# Recognition of a MarR family protein by a nanobody

The target is a protein from Planctomycetota belonging to the MarR family of transcriptional regulators. Its site combines the end of a helix, neighbouring strands and a long loop.

Target sequence: MPKKLPQKRRPPVGTAVATPASKKKAGVASPADSLASRPPSWTFLTNHAHAIILLSQEPSIILREVAVRIGITERAVQRIIAELEEAGYIEKHKVGRQNHYRILASQPLRHPIENHRTIGDLLDLIRRGR

Starting nanobody (VHH) sequence: QVQLQESGGGLVQAGGSLRLSCAASGNTSRISLTGWYRQAPGKEREFVAGINTGGTTDYADSVKGRFTISRDNAKNTVYLQMNSLKPEDTAVYYCAVFVRSSSNPYTIKRYWGQGTQVTVSS

This is the structural model for those sequences.
């Protein structure tokens, strides 16, 4: 039986040799490209907002999964989490071997344009369409 | 700078009540949220309750229905009314405030009080 075979699991990419166009900007090249391609030129919500949305939906999510879903590095996620905690938007505590995140829903948003509303208001907006 | 002074801790029997106070002084006009946290021996500090300047409150599940946070804007003081106390509520209770920076308007910093001991005997 091949142990963890270094034969690398190369799934047969099925004719994966679909030769990329010379322009290389075949943005449909592969899922790795979409993971590595970072957000498009802009989104309405920031990476901080995306992170806290995920934490509110899955309080015990591991940060590597947060990084995959947002499309940034785990180190960047760790920095975002630290910033959110320092600003009073989340609190972390352990449940068994997992971190569990609580949202401090009454903290106002930071920017003067929206600081009359709370992080809880933002999260409610996102949640209501589900 | 903001300075915080907690008071109101003490020893109480299970089922009893205490009211904690957190008086803020100094540059308090930029406080966006005041919270109570607690740390039991050997455990991490955990969130208990918070209140923003508009009066919106939030509570940890373990204290909902038993603890009430409130504020007196004239005195720059936030209170934590703790009813139906249990031995599990024994901890040092810390007040914290989250303050918007005057030099960087989007930065929020957290400041801690020195803590007040609450001991609930069975």
């Amino acid at each position: 039986m091949p142990k963890k075979l270094p034969q690398k699991r190369r799934p047969p990419v099925g004719t994966a040799v679909a030769t990329p166009a010379s322009k290389k900007k075949a943005g449909v090249a592969s899922p790795a490209d979409s993971l590595a391609s970072r957000p498009p030129s802009w989104t309405f919500l920031t990476n901080h907002a995306h992170a806290i949305i995920l934490l509110s939906q899955e309080p015990s999510i591991i940060l590597r999964e947060v990084a995959v879903r947002i499309g940034i590095t785990e180190r960047a996620v760790q920095r975002i989490i630290a910033e959110l905690e320092e600003a009073g938007y989340i609190e972390k505590h352990k449940v068994g071997r997992q971190n569990h995140y609580r949202i401090l829903a009454s903290q106002p948003l930071r920017h003067p344009i929206e600081n009359h509303r709370t992080i809880g208001d933002l999260l409610d907006l996102i949640r209501r369409g589900r | 700078q903001v300075q915080l002074q907690e008071s109101g801790g003490g020893l109480v029997q299970a089922g009893g009540s205490l009211r904690l106070s957190c008086a803020a002084s100094g540059n308090t006009s930029r406080i966006s949220l005041t919270g109570w946290y607690r740390q039991a021996p050997g455990k991490e500090r955990e969130f208990v309750a918070g209140i923003n300047t508009g009066g919106t409150t939030d509570y940890a599940d373990s204290v909902k229905g038993r603890f009430t946070i409130s504020r007196d804007n004239a005195k720059n003081t936030v209170y934590l009314q703790m009813n139906s106390l249990k031995p599990e509520d024994t901890a040092v209770y810390y007040c914290a405030v989250f303050v918007r920076s005057s030099s960087n308007p989007y930065t929020i910093k957290r400041y801690w009080g020195q803590g007040t001991q609450v001991t609930v005997s069975s």

All structures and outcomes here come from computational prediction, not measurement, and real binding may differ. Residues are numbered sequentially along each chain, without an antibody numbering scheme.

In the starting complex, the binder's framework residues Tyr37 and Phe47 lie against the target's strands. Its binding loops CDR1 and CDR2 meet the target loop around Ser106, while CDR3 reaches target Ala87 and Arg110. Each design modifies the running best, initially this starting nanobody.

## Asp58Leu

Introduced into the running best, Asp58Leu produces a large loss in predicted binding. The CDR2 aspartate forms a salt bridge with target Arg102 and a hydrogen bond to the backbone of target Ala105. A leucine side chain can supply neither, which may explain why the variant cannot be placed reliably on the target. Asp58 is retained.

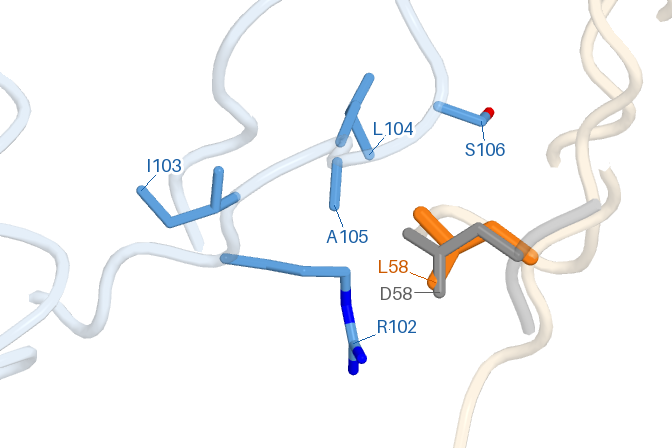
Asp58Leu near target Arg102 and Ala105, with the old side chain gray, the new one orange and target residues blue. In every panel, a dashed line is a polar contact in that particular model; the description keeps to bonds found in a majority of the models.

## Ile108Val

With Ile108Val in place, predicted binding is stronger than for the running best. The CDR3 isoleucine rests against target Ala87 and Arg110. The smaller valine keeps the Ala87 contact and, as the binder shifts, forms a backbone-to-backbone hydrogen bond with target Glu86.

Elsewhere, binder Thr56 gains contacts with target Ser106 and Thr118, while others lapse, including the bond from binder Asp58 to Ala105. The benefit may therefore come from the overall repositioning. Val108 is carried forward.

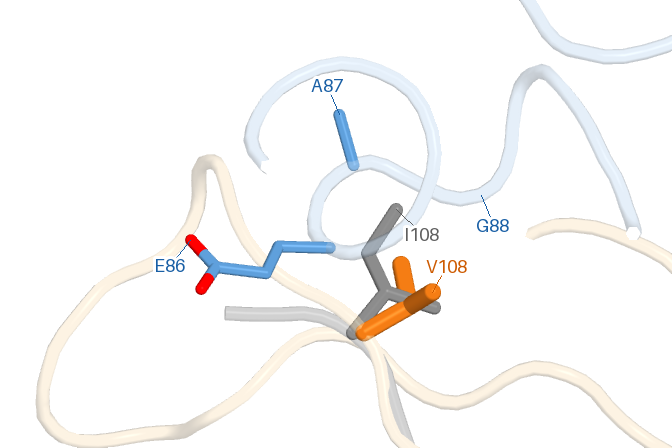
Ile108Val beside target Glu86, Ala87 and Gly88, with the old binder superimposed on the new pose.

## Phe98His/Thr107Lys

If Phe98His/Thr107Lys is made, binding is predicted to be better. In CDR3, Phe98 now lies against target Leu104, whereas histidine meets target Gly88 and hydrogen-bonds to Gln107. Lysine preserves the threonine's contact with target Glu86 and adds a salt bridge to it. Both substitutions give polar target groups a partner, but this design cannot separate their contributions. Both join the running best.

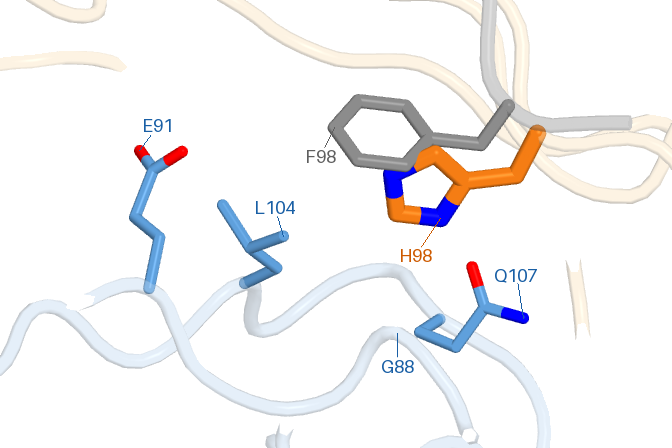
Phe98His among target Gly88, Glu91, Leu104 and Gln107.

## Arg100Pro/Val108Ile

Predicted affinity for the Arg100Pro/Val108Ile variant goes down. In CDR3, Arg100 only grazes target Pro108, Leu109 and Arg110, and proline makes no lasting contact. Isoleucine retains the valine's interactions and also reaches target Gly88.

Contacts disappear in other loops, including the hydrogen bond from binder Ser32 to target Gln107. Proline may alter the shape of CDR3 and so the seating of the binder, although it is not tested alone. Neither substitution is kept.

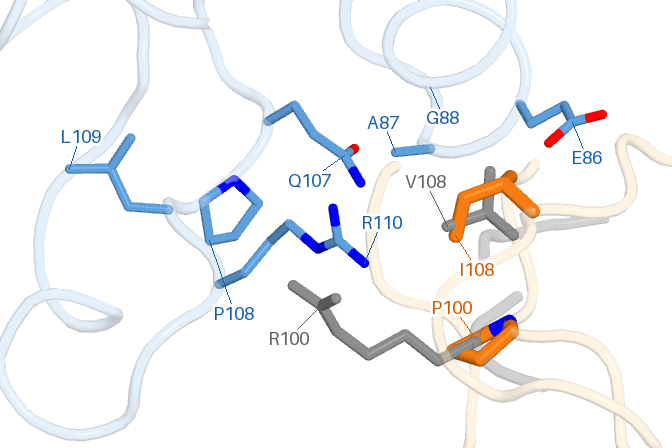
Arg100Pro/Val108Ile with target Glu86 to Gly88 and Gln107 to Arg110.

## Gly50Ser

Bearing the Gly50Ser substitution, the binder is predicted to bind with essentially unchanged strength. Glycine and serine alike only brush target Ser106 from this CDR2 position, and the added hydroxyl finds no hydrogen-bond partner on the target. Binder Leu33 gains contact with target Leu104, while binder Thr57 loses its bond to Ser106. Gly50 stays.

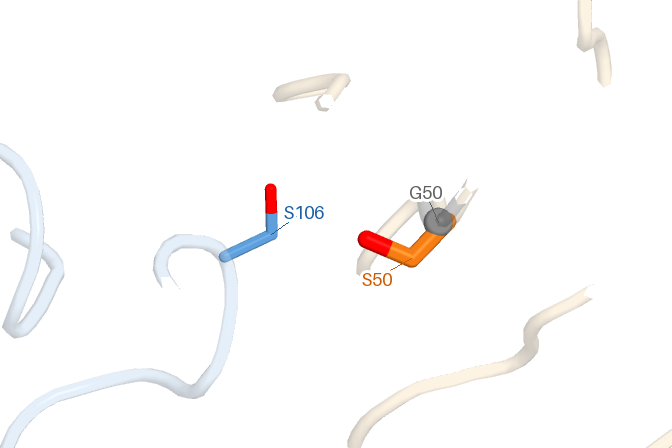
Gly50Ser next to target Ser106.

## Asn52Leu

Introduced into the running best, Asn52Leu produces a severe loss in modelled binding. This CDR2 asparagine hydrogen-bonds to the backbone of target Ser106 and rests against Pro108. Leucine is similar in size but lacks the amide, and no dependable binding arrangement emerges. Hydrogen bonding thus seems to matter more here than filling space. Asn52 is retained.

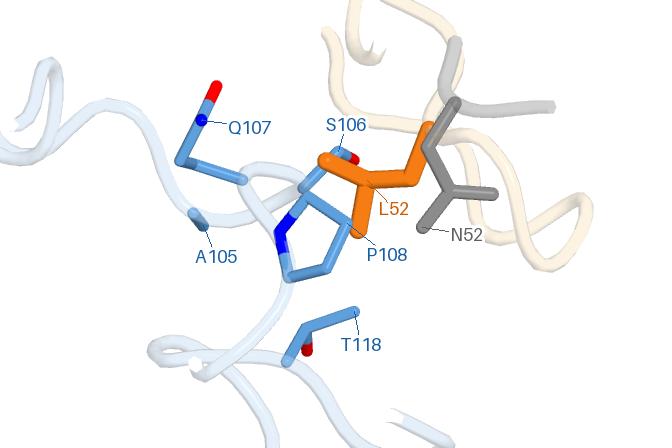
Asn52Leu, superimposed on the earlier design's pose, near target Ser106, Pro108 and Thr118.

## Leu33Met

With Leu33Met in place, computed binding is about the same as for the running best. Methionine lies against target Ser106 and Gln107 as the CDR1 leucine does, suggesting that a flexible hydrophobic chain can fill the same space. Binder Asp58 regains its bond to target Ala105, while the backbones of binder Thr56 and Thr57 lose theirs to Ser106. Leu33 stays.

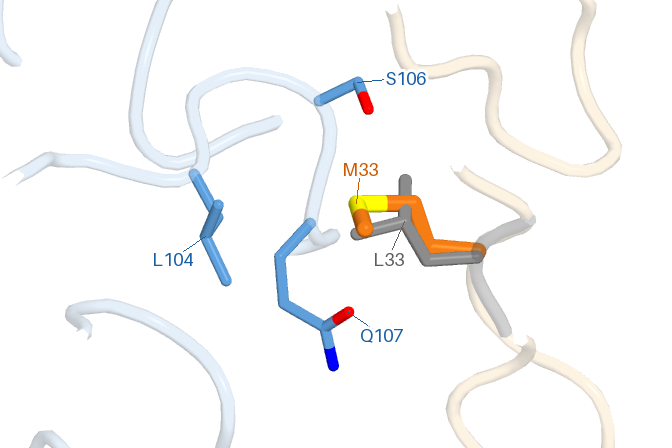
Leu33Met beside target Leu104, Ser106 and Gln107.

## Thr53Pro

If Thr53Pro is made, binding is expected to be better. Neither residue makes sustained contact with the target from this CDR2 position, so direct interactions do not explain the gain. Proline restricts the backbone and may steady the loop beside binder Asn52. Binder Leu33 also gains contact with target Leu104, although the same contact appears with Gly50Ser without net benefit. Pro53 is carried forward.

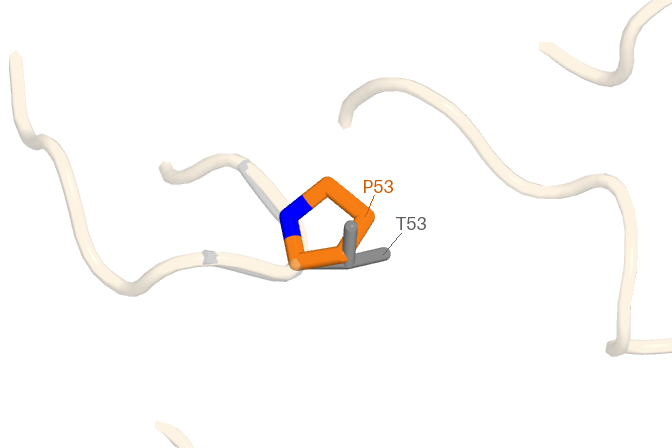
Thr53Pro, with no target residue close enough to be drawn.

## Val108Ile

Predicted affinity for the Val108Ile variant stays about the same. Isoleucine keeps the backbone bond to target Glu86 and the contact with Ala87, and additionally touches Gly88. Valine's earlier advantage therefore appears to depend on context. The result also points to proline as the likelier cause of the loss with Arg100Pro/Val108Ile. Val108 remains.

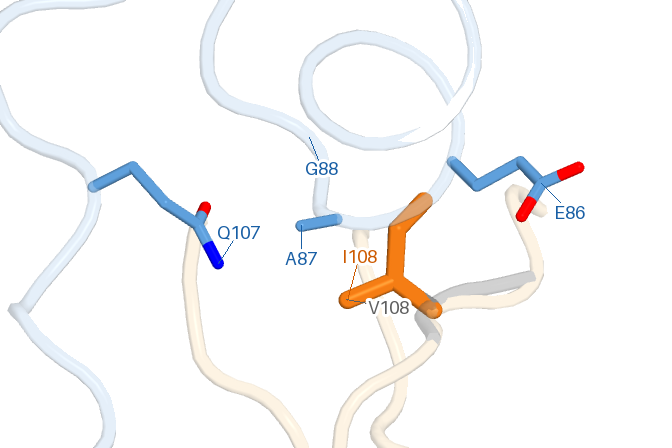
Val108Ile near target Glu86, Ala87, Gly88 and Gln107.

## Tyr59Lys/Val108Tyr

Bearing Tyr59Lys/Val108Tyr, the binder is predicted to bind much less strongly. At CDR2 position 59, neither residue has a persistent target contact. Tyrosine at binder position 108 still touches target Ala87 but loses the backbone bond to Glu86. Its ring may be too bulky for the helix end, though an indirect effect of the lysine cannot be excluded. The running best is unchanged.

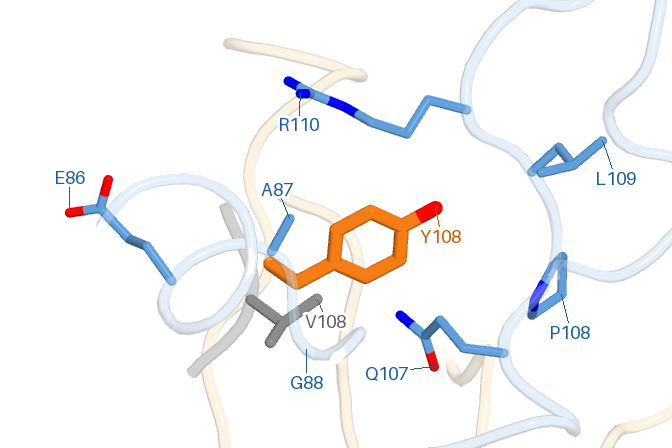
Val108Tyr with target Glu86 to Gly88 and Gln107 to Arg110.

## Leu33Ile

Introduced into the running best, Leu33Ile produces a large loss in computed binding. Both isomers touch target Leu104, Ser106 and Gln107. However, binder Phe47 parts from Leu104, and the backbones of binder Thr56 and Thr57 lose their bonds to Ser106.

Methionine gives up those same bonds without a net penalty, so they are an incomplete explanation. Isoleucine branches close to the backbone, unlike leucine or methionine, and this shape may disturb the surrounding packing. Leu33 is retained.

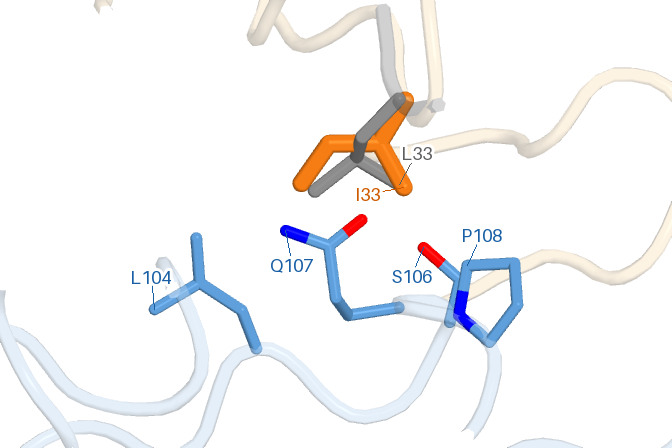
Leu33Ile among target Leu104, Ser106, Gln107 and Pro108.

## Pro53Ser/His98Phe

With Pro53Ser/His98Phe in place, predicted binding is far weaker than for the running best. Serine, like proline, does not engage the target but allows more backbone freedom. Phenylalanine trades the histidine's contact with target Gly88 and hydrogen bond to Gln107 for contact with Leu104. Binder Asn52 also separates from target Pro108. A looser CDR2, the missing hydrogen bond or both could be responsible. Pro53 and His98 stay.

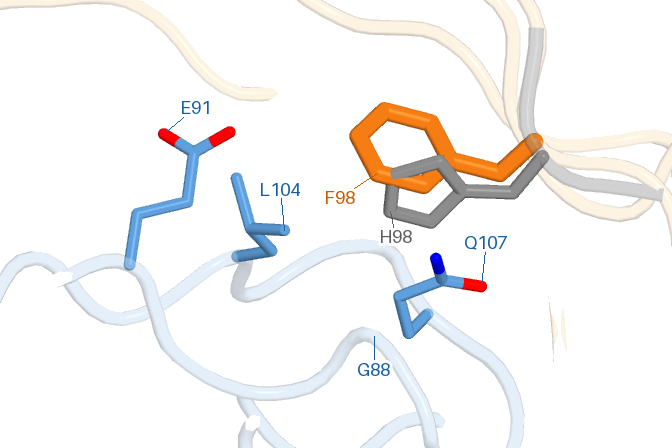
His98Phe among target Gly88, Glu91, Leu104 and Gln107.

## Ser32Phe/Leu33Ile

If Ser32Phe/Leu33Ile is made, binding is expected to be much poorer. In CDR1, Ser32 hydrogen-bonds to target Gln107, while Leu33 sits against the same loop. Phenylalanine replaces the hydroxyl with a large ring, and the binder's placement becomes uncertain. Because Leu33Ile is already damaging alone, the cost of phenylalanine itself is unknown. Neither substitution is kept.

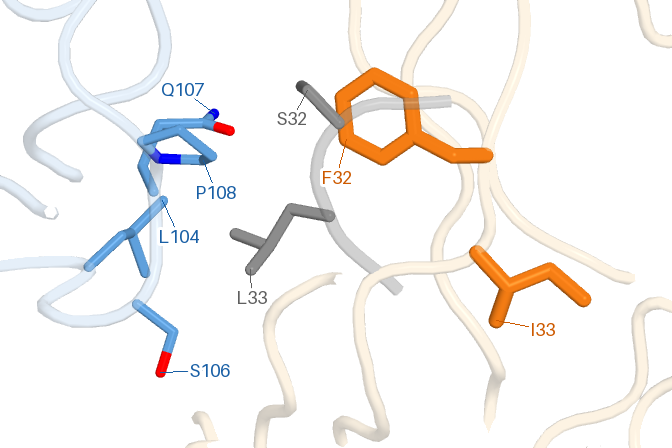
Ser32Phe/Leu33Ile, superimposed on the earlier design's pose, near target Leu104, Ser106, Gln107 and Pro108.

## Tyr106Trp

Predicted affinity for the Tyr106Trp variant is essentially unchanged. Either CDR3 residue lies against target Arg110 and hydrogen-bonds to it through the binder's backbone. That bond needs no particular ring, and the larger indole finds no additional partner, which plausibly accounts for the tolerance. Tyr106 remains.

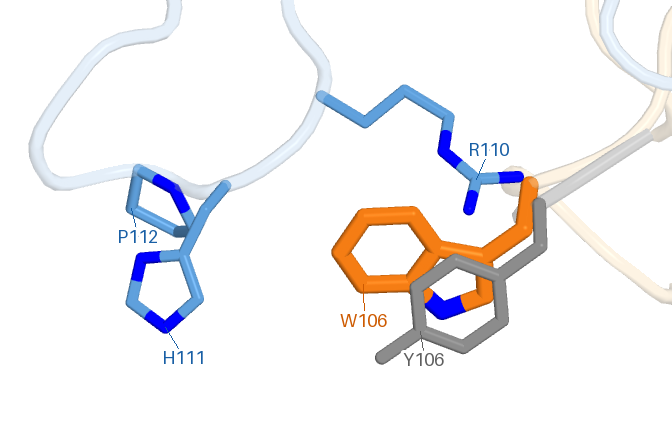
Tyr106Trp beside target Arg110, His111 and Pro112.

## Tyr106Glu/Val108Phe

Bearing Tyr106Glu/Val108Phe, the binder is modelled as binding far less strongly. Glutamate preserves the tyrosine's interactions with target Arg110 and adds a salt bridge. Phenylalanine touches target Ala87 and Gln107 but loses the backbone bond to Glu86, and binder Phe47 and Thr57 also lose contacts.

The resemblance to Tyr59Lys/Val108Tyr suggests that aromatic rings fit poorly at binder position 108, though neither design isolates the effect. The running best is unchanged.

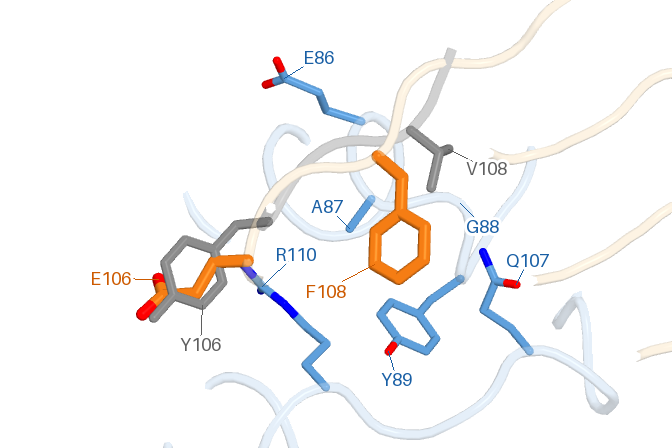
Tyr106Glu/Val108Phe near target Glu86, Ala87, Gln107 and Arg110.

## Asn52Tyr

Introduced into the running best, Asn52Tyr produces a steep loss in predicted binding. The asparagine fits against target Ser106 and Pro108 while bonding to the Ser106 backbone; with tyrosine, no reliable complex is obtained. Tyrosine can form hydrogen bonds, but its hydroxyl lies much farther out. Together with Asn52Leu, this suggests a need for both compactness and polarity. Asn52 stays.

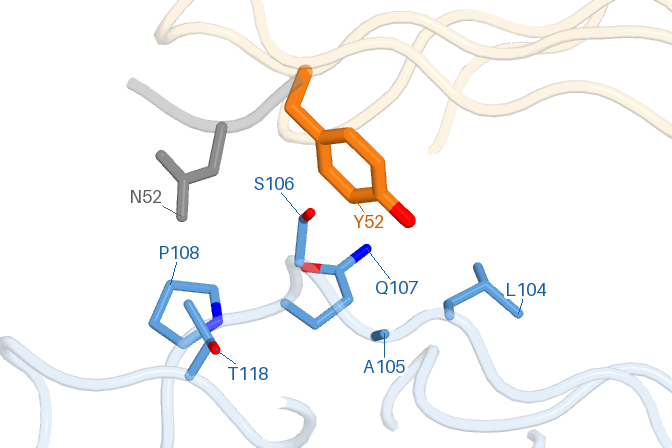
Asn52Tyr with target Leu104 to Pro108 and Thr118.

## Lys107Glu/Val108Leu

With Lys107Glu/Val108Leu in place, modelled binding is comparable to that of the running best. Binder Lys107 by now touches target Glu86 without a salt bridge, and glutamate loses that contact, as like charges might. Leucine keeps the contact with target Ala87 but not the backbone bond to Glu86, so that bond appears dispensable here.

New interactions may compensate: binder Asp58 bonds to target Ala105, and binder Arg100 meets target Arg110. The binder's own Arg110 exchanges a salt bridge with target Glu91 for a bond to the backbone of target Glu85. Neither substitution is adopted.

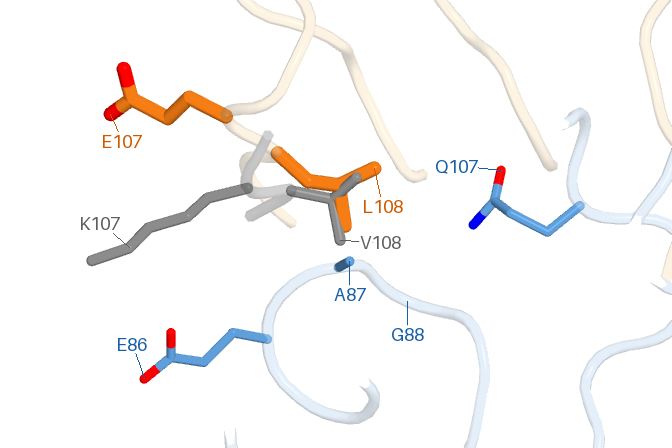
Lys107Glu/Val108Leu near target Glu86, Ala87, Gly88 and Gln107.

## Thr53Pro/Phe98His/Thr107Lys/Ile108Val

The best design overall carries Thr53Pro/Phe98His/Thr107Lys/Ile108Val. Its predicted binding is far better than that of the starting nanobody, and its interface is modelled with confidence.

Final sequence: QVQLQESGGGLVQAGGSLRLSCAASGNTSRISLTGWYRQAPGKEREFVAGINPGGTTDYADSVKGRFTISRDNAKNTVYLQMNSLKPEDTAVYYCAVHVRSSSNPYKVKRYWGQGTQVTVSS

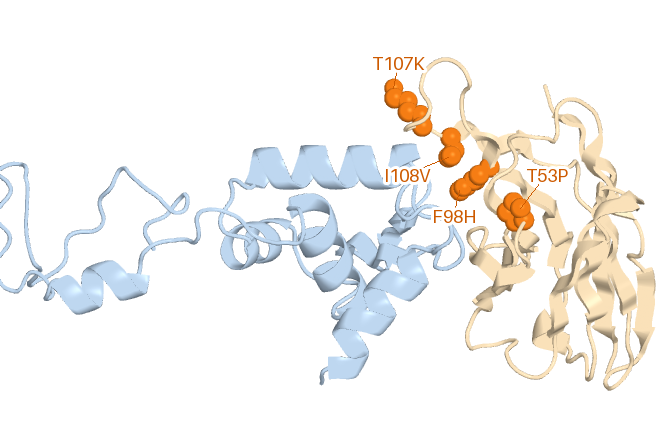
The whole final complex, with the target pale blue, the binder pale orange and side chains that differ from the start as orange spheres.

## What the target asks of a binder

Along the target loop from Leu104 to Pro108, the predictions favor well-placed polar groups: the binder's Asn52 for the Ser106 backbone, its Ser32 and His98 for Gln107, and its Asp58 beside Ala105. Binder position 33 suits leucine or methionine, hydrophobic chains without a branch next to the backbone. Proline is favored at position 53, apparently for an indirect reason.

At the target's Glu86 and Ala87, the predictions favor an aliphatic residue at binder position 108, with valine retained and isoleucine comparable in the final setting. Lysine at binder position 107 is compatible but not shown to be essential, and either tyrosine or tryptophan at 106 serves against target Arg110. Framework Tyr37 and Phe47, never varied, cover target Glu91, Arg102 and Leu104.

The predictions argue against leucine or tyrosine at binder position 52, leucine at 58 and isoleucine at 33. With less certainty, since they occur only in paired substitutions, they also disfavor aromatic rings at 108 and proline at 100.